Substitutions in a nanobody against a DUF569 protein

The target was a DUF569 domain-containing protein from Aegilops tauschii subsp. strangulata.

Target sequence: MDRFYDEQYVRLRNRELDKYYLHADADGVGVSISQRRNSLNVAWRVHIYQGSCGPYLLLHSAAYGRYLAATATPAPALYHGFRAELRDYDHPEVPEIMWLDVRAGLGRGVLLLNAGDRYLRANGKYLRWNTGVTVESRDIENEKVSSMMRWIVEPIDLTERAPRIPDPIRGPPP

Starting nanobody, numbered sequentially along the chain: QVQLQESGGGLVQAGGSLRLSCAASGSTIKDMLVGWYRQAPGKQREFVAISYGSMIRYAGSVKGRFTISRDNAKNTVYLQMNSLEPEDTAVYYCNVLYGDDFYWGQGTQVTVSA

In silico complex, binder last:
């Protein structure tokens, strides 16, 4: 089952780009996809909170202790959507870092819906920016979501190698 | 496959209330992302409300006046619309995301007179 549990460590594998995982980049800001399954850079700690609009989750990079964020920074020319980045925040109810896992029936993988109504998406391996990750709005005129917006939740087994991940931010302020 | 049928639209005076219903058939919708959208003449279709599990979100223009709810036993989604304004006049559409596919109802007209 593709479900998140509070305080869980996970890898997020793209459903369409098999063997590619959501990756926190070495500059501590960028987000991409990578085949390096055993890297700390593809490990994410999940925190689940109840907010004013219902439950949401935070995805906390094990490598850098920063949060997956949907930004308003446009993707490079010729690509649609906006960049996903790692951002520091001192409290959890900031829309940019608030995500919801949407299963929507029996399909494999989850959509990751940001509080800003955009979905996390990998770019295709056939594009020049082929490791890029964006957030994109649902196109109301299309009848389908992209399969590149689905992410398989792979739990990190505690017996493998426990990552050293900072404790989550708990309300204002730490 | 999911099929959606909206009902409950009509003509109402400003300040009035209506309750829209969206009956779903073909599959249960309890674990789906469901929502209401509307389209006024000459405008693009716009988001009104969405619900998934215990998550509920509203467009800023309707927050505090509209309430989305579900009755999973009846496989039905509702939109309670209070304090209606002429600007709320539109065709209202029910929407469900099931798997990777979006399903739309045929819409129900809501007209709010001054």
């Amino acid at each position: 089952m593709d479900r998140f549990y509070d305080e869980q460590y996970v890898r997020l594998r793209n459903r369409e780009l098999d063997k590619y995982y959501l990756h926190a980049d070495a500059d501590g800001v960028g987000v991409s996809i990578s085949q390096r399954r055993n890297s700390l850079n593809v490990a994410w700690r999940v925190h689940i909170y109840q907010g004013s609009c219902g439950p949401y989750l935070l995805l906390h990079s094990a490598a850098y202790g920063r949060y997956l964020a949907a930004t308003a920074t446009p993707a490079p020319a010729l690509y649609h959507g906006f960049r996903a980045e790692l951002r520091d925040y001192d409290h959890p109810e900031v829309p940019e870092i608030m995500w919801l896992d949407v299963r929507a029936g029996l399909g494999r993988g989850v959509l990751l819906l940001n509080a800003g109504d955009r979905y996390l998406r990998a770019n295709g391996k056939y594009l020049r920016w082929n490791t890029g990750v964006t957030v994109e709005s649902r196109d109301i005129e299309n009848e389908k979501v992209s399969s590149m917006m689905r992410w398989i939740v792979e739990p990190i087994d505690l017996t493998e190698r426990a990552p050293r991940i900072p404790d989550p931010i708990r309300g204002p302020p730490p | 496959q999911v099929q959606l049928q909206e009902s409950g639209g009509g003509l109402v005076q400003a300040g009035g209330s209506l309750r829209l219903s969206c009956a779903a058939s073909g599959s249960t919708i309890k674990d789906m992302l469901v929502g209401w959208y509307r389209q006024a003449p000459g405008k693009q279709r716009e988001f009104v409300a969405i619900s998934y599990g215990s998550m509920i979100r509203y467009a800023g223009s309707v927050k505090g006046r509209f309430t989305i709810s579900r009755d999973n036993a009846k496989n039905t989604v509702y939109l309670q619309m209070n304090s209606l304004e002429p600007e709320d006049t539109a065709v209202y559409y029910c929407n469900v995301l099931y798997g990777d596919d979006f399903y739309w109802g045929q819409g129900t007209q809501v007209t709010v007179s001054a």

All structures and binding effects here were computed rather than measured, and the predictions may be mistaken.

The first candidate changed the binder's Tyr52 to Trp, and the predicted consequence for complex formation was a large loss. From CDR2, the tyrosine had rested against the target's Leu100 and Val102 and hydrogen-bonded to the backbone of Arg103. Tryptophan lay against Val102 and Arg103 but gave up both Leu100 and the hydrogen bond, which probably outweighed new packing by the binder's Ile50 and Met55. Tyr52 stayed.

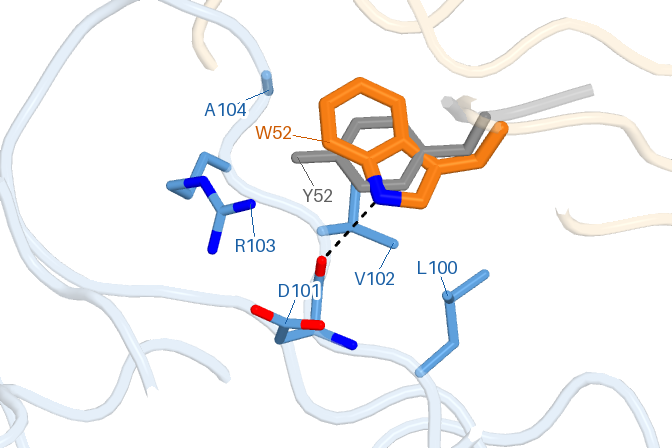
Tyr52 to Trp, with the old side chain in gray, the new one in orange, and target residues including Leu100, Val102 and Arg103 in blue. The close-ups each come from a single predicted structure, whose polar contacts are dashed; the text follows the consensus of the predictions, so the two can differ.

Following Met55 to Phe in CDR2, the binder was predicted to hold the target about as tightly as the parent sequence did. The ring kept methionine's contact with the target's Leu100 and reached its loop residues Cys53 and Gly54. The wider contact brought no clear benefit, and the substitution was not adopted.

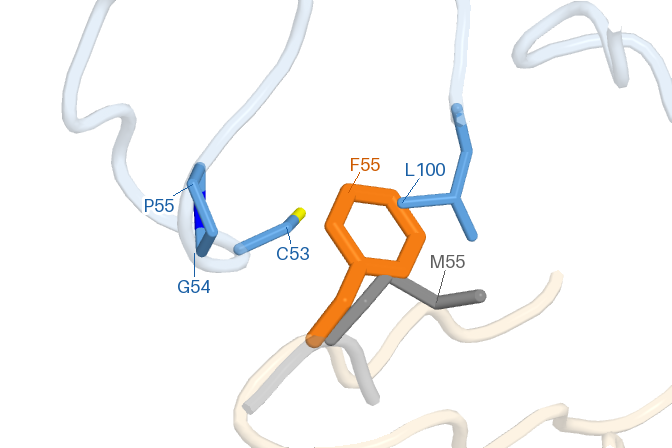
Met55 to Phe beside the target's Cys53, Gly54, Pro55 and Leu100.

With Asn95 to Tyr in CDR3, the modelled association deteriorated. Asparagine had hydrogen-bonded to the target's Arg138, whereas tyrosine only grazed it, and the binder's framework Tyr37 lost its own bond to that arginine. The bulky ring seemed to upset a small polar network, and Asn95 was retained.

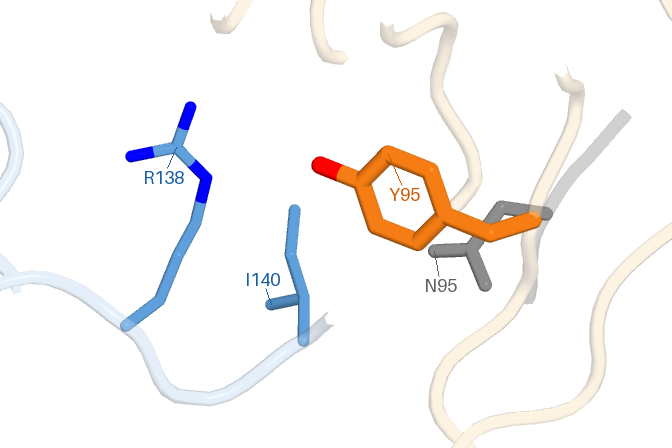
Asn95 to Tyr near the target's Arg138 and Ile140.

Against the parent sequence, a candidate combining Ile56 to Asn in CDR2 with Tyr98 to Lys in CDR3 won on predicted affinity. Isoleucine had hardly reached the target's Cys53, while Asn56 made a backbone-to-backbone hydrogen bond with it. Tyr98 had leaned on the target's Gly105, but lysine found no lasting partner.

Elsewhere, the binder's Leu33 and Ile50 settled against the target's Leu113, and its Tyr37 against the target's Asp117. The binder's Gly99, Asp100 and Trp104 respectively lost a backbone bond to the target's Ala104, a salt bridge to Arg15 and packing on Ile140. Neither substitution could be credited alone, and both entered the parent sequence.

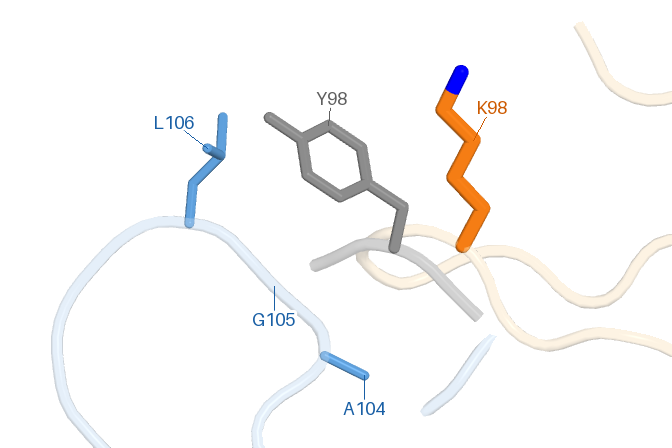
Tyr98 to Lys alongside the target's Ala104, Gly105 and Leu106.

When the binder took on Arg57 to Met in CDR2, its computed engagement with the target was enhanced. In the starting design this arginine had formed a salt bridge with the target's Asp117, but in the parent sequence it merely rested on Ala115. Methionine kept that contact and added the target's Leu100. A flexible nonpolar chain probably suited this patch better than a charge without a partner, and Met57 was carried forward.

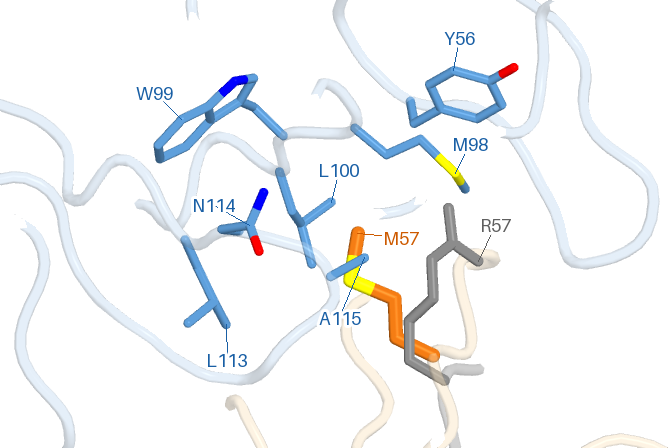
Arg57 to Met among target residues including Leu100, Leu113 and Ala115.

Predicted binding after Leu33 to Trp in CDR1 was far worse than that of the parent sequence. Both side chains packed against the target's Val102 and Leu113, and the binder's Tyr52 and Met57 even gained contacts, so the contacts did not explain the drop. The indole may have been too large for the space over these strands. Leucine remained.

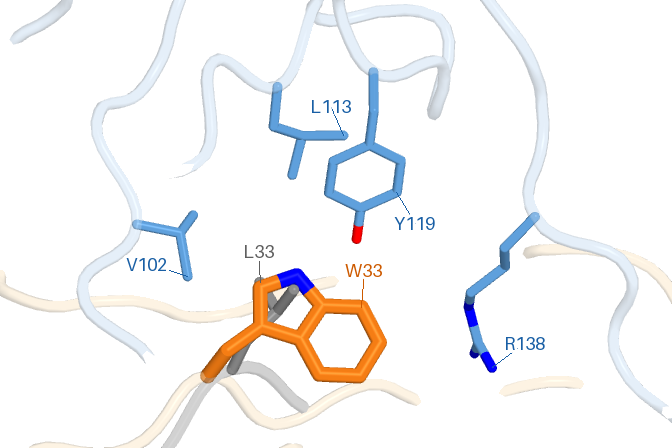
Leu33 to Trp with the target's Val102, Leu113, Tyr119 and Arg138.

Changing the binder's Asp100 to Glu in CDR3 made no real difference to predicted complex formation. Glutamate preserved the salt bridge to the target's Arg150 and the backbone bond with Val145, and added packing on that valine. Either acid apparently supplied the charge, and the parent sequence kept aspartate.

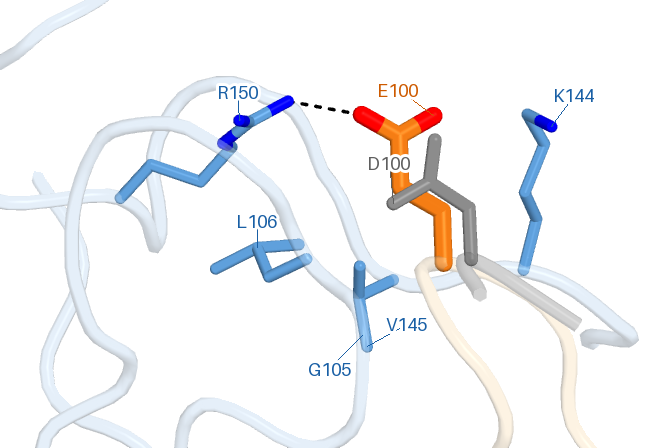
Asp100 to Glu near the target's Lys144, Val145 and Arg150.

Following Leu33 to Ile together with Asn56 to Ser, the nanobody was expected to bind less tightly. Serine maintained the backbone bond to the target's Cys53. Isoleucine held the target's Val102 but lost Leu113, and the binder's Ile50 also left Leu113, meeting Asp117 instead. Poorer coverage of that leucine was a plausible cause, although the two substitutions were not separated. Neither was kept.

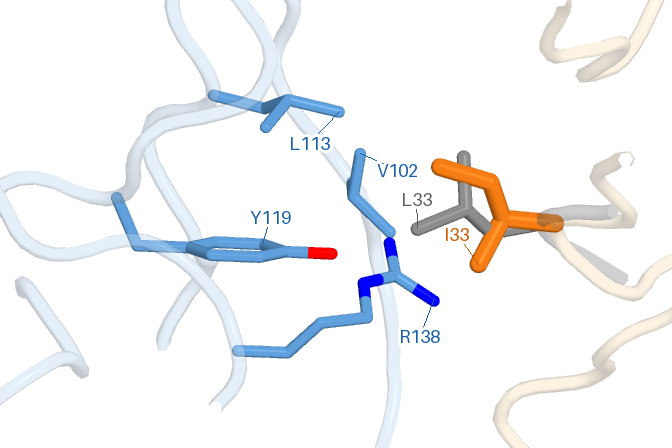
Leu33 to Ile with the target's Val102, Leu113, Tyr119 and Arg138.

With Gly99 to Leu in CDR3, the modelled association seemed to hold. In the parent sequence, glycine made a main-chain hydrogen bond with the target's Gly105. Leucine retained it and laid its side chain against Gly105 and Leu106, but this extra packing apparently counted for little, and glycine stayed.

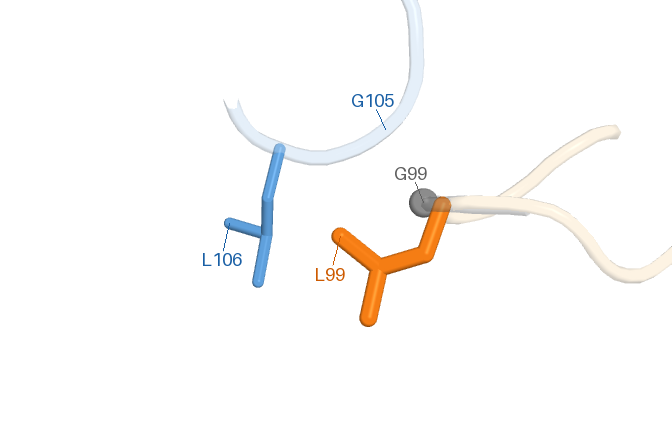
Gly99 to Leu beside the target's Gly105 and Leu106.

Against the parent sequence, the Gly99 to Gln candidate roughly tied on predicted affinity. Glutamine traded the backbone bond to the target's Gly105 for packing on the same residue, suggesting that the bond was dispensable. The parent sequence was unchanged.

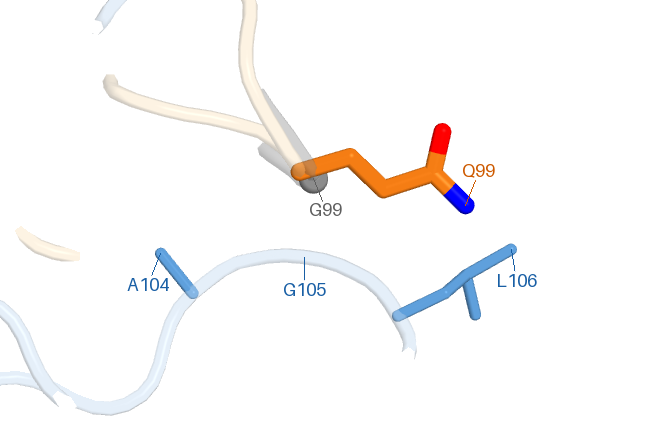
Gly99 to Gln beside the target's Ala104, Gly105 and Leu106.

When the binder took on Leu33 to Phe, its computed engagement was severely impaired. The ring still met the target's Val102 and Leu113, and the only contact lost, between the binder's framework Phe47 and the target's Gly116, hardly accounted for so large a drop. As with tryptophan, a rigid aromatic group probably fitted badly here, and Leu33 was kept.

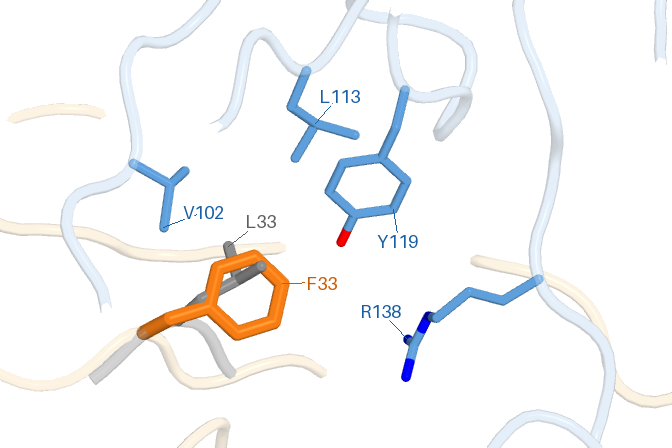
Leu33 to Phe with the target's Val102, Leu113, Tyr119 and Arg138.

Predicted binding after Gly99 to Thr was on par with that of the parent sequence. The residue's backbone now bonded to the target's Ala104 and Arg150 in place of Gly105, and the binder's Met55 picked up the target's Cys53. This part of CDR3 seemed to have several arrangements of similar worth. Threonine was not taken forward.

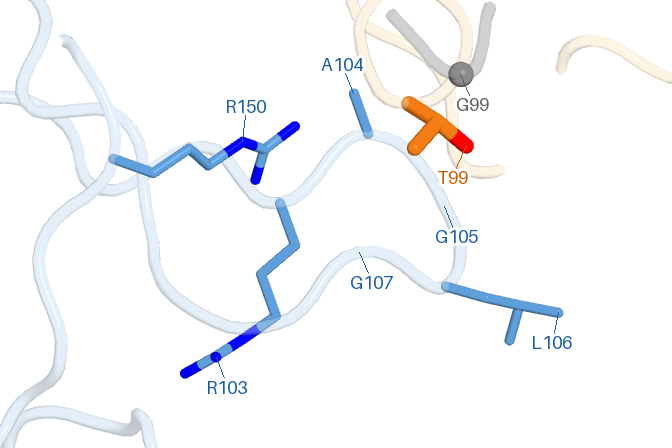
Gly99 to Thr with target residues including Ala104, Gly105 and Arg150.

Changing Ser54 to Leu in CDR2 had no appreciable consequence for modelled complex formation. Serine had only brushed the target's Cys53, Gly54 and Pro55. Leucine packed against the proline, and the binder's Met55 again reached Cys53. The new contact may have been too peripheral to matter, and Ser54 remained.

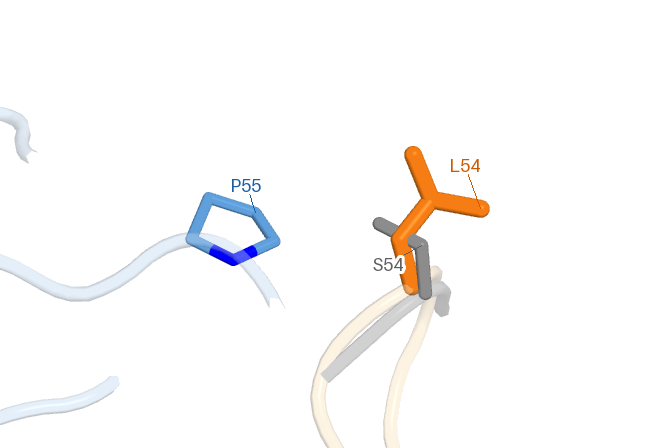
Ser54 to Leu next to the target's Pro55.

Following Met55 to Phe, this time alongside Asn56, Met57 and Lys98, the nanobody was predicted to bind more tightly. Methionine had touched the target's Pro55 and Leu100, whereas the ring covered these along with Cys53, Gly54, Tyr56 and Met98. The binder's Met57 moved from the target's Leu100 to Cys53, and its Leu33 reached the target's Arg138, while its Ile50 and Tyr58 let go of Leu113 and Cys53, respectively.

The same substitution had been neutral in the starting design. The intervening changes, perhaps those next door at positions 56 and 57, may have placed CDR2 so that the flat ring could settle more fully into this largely nonpolar patch. Phe55 joined the parent sequence.

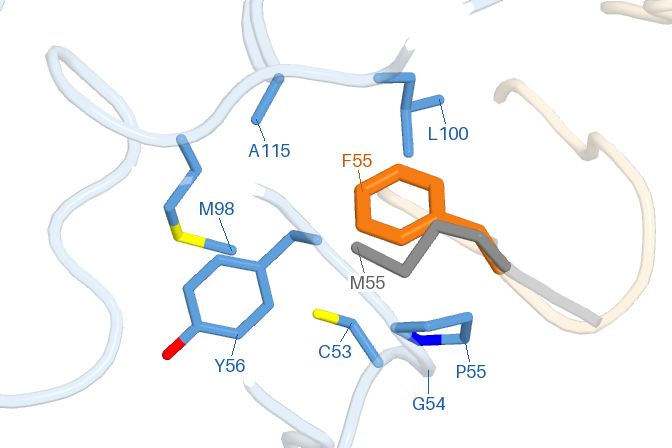
Met55 to Phe among target residues including Cys53, Pro55, Tyr56, Met98 and Leu100.

With Ile50 to Arg in CDR2, the modelled association deteriorated. Isoleucine had only skimmed the target's Leu113, Ala115, Asp117 and Arg138. Arginine formed a salt bridge with Asp117, but the binder's Leu33, Tyr37 and Phe47 lost their packing on the target's Arg138, Asp117 and Gly116, respectively. Making room for the long charged chain probably cost more than the ion pair returned, and Ile50 stayed.

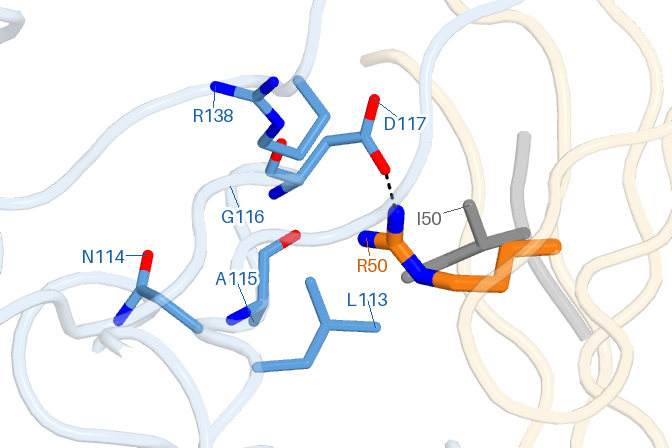
Ile50 to Arg near target residues including Leu113, Gly116, Asp117 and Arg138.

Against the parent sequence, the Tyr52 to Arg candidate lost on predicted affinity. Arginine lay against the target's Leu100 and engaged Asp101 through a salt bridge and a bond to its backbone, but abandoned tyrosine's contacts with Val102 and the Arg103 backbone. The binder's Leu33 and Phe55 also came away from the target's Arg138 and Gly54, though its Ile50 and Trp104 gained packing. Both replacements of Tyr52 had forfeited the bond to Arg103, suggesting that it mattered, and tyrosine was retained.

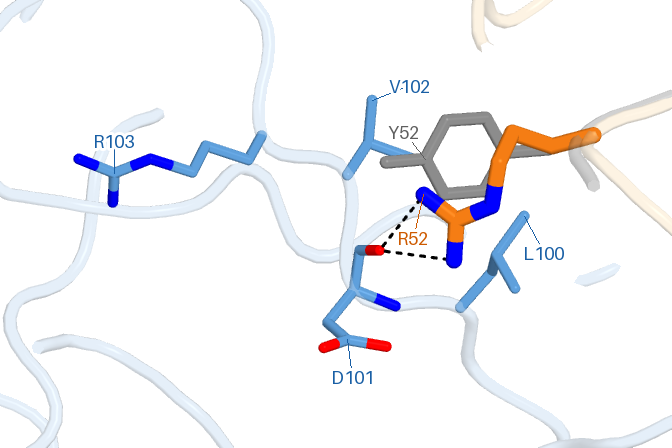
Tyr52 to Arg beside the target's Leu100, Asp101, Val102 and Arg103.

The best design overall carried Met55 to Phe, Ile56 to Asn, Arg57 to Met and Tyr98 to Lys. It was predicted to bind far better than the starting nanobody, and its interface was modelled with confidence.

Final sequence: QVQLQESGGGLVQAGGSLRLSCAASGSTIKDMLVGWYRQAPGKQREFVAISYGSFNMYAGSVKGRFTISRDNAKNTVYLQMNSLEPEDTAVYYCNVLKGDDFYWGQGTQVTVSA

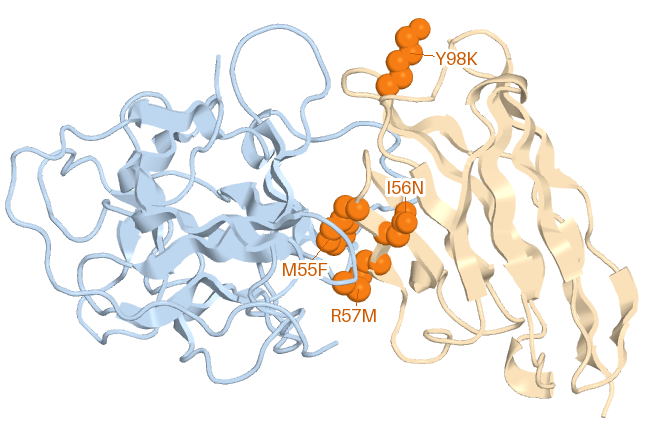
The whole final complex, with the target in pale blue, the binder in pale orange and the side chains that differ from the start as orange spheres.

The predictions favored nonpolar coverage from CDR2, with the binder's Phe55 spread over the target's Cys53 to Tyr56 stretch, Met98 and Leu100, and its Met57 against the target's Cys53 and Ala115. The ring paid off only after the other changes, which included the binder's Asn56 and its backbone bond to Cys53. They also favored leucine at binder position 33, over the target's Val102 and Leu113, tyrosine at 52 to bond with the Arg103 backbone, and a compact polar Asn95 that shared the target's Arg138 with framework Tyr37.

In CDR3, the preferred model paired the binder's Asp100 and Asp101 with the target's Arg150 and Lys144, and set its Leu97 and Phe102 against the target's Val145. Either acid served at binder position 100, and positions 54 and 99 tolerated the side chains tried without rewarding them. The predictions argued against aromatic bulk at 33 or 95, tryptophan or arginine at 52, and arginine at 50, where a new salt bridge came at the expense of the surrounding packing.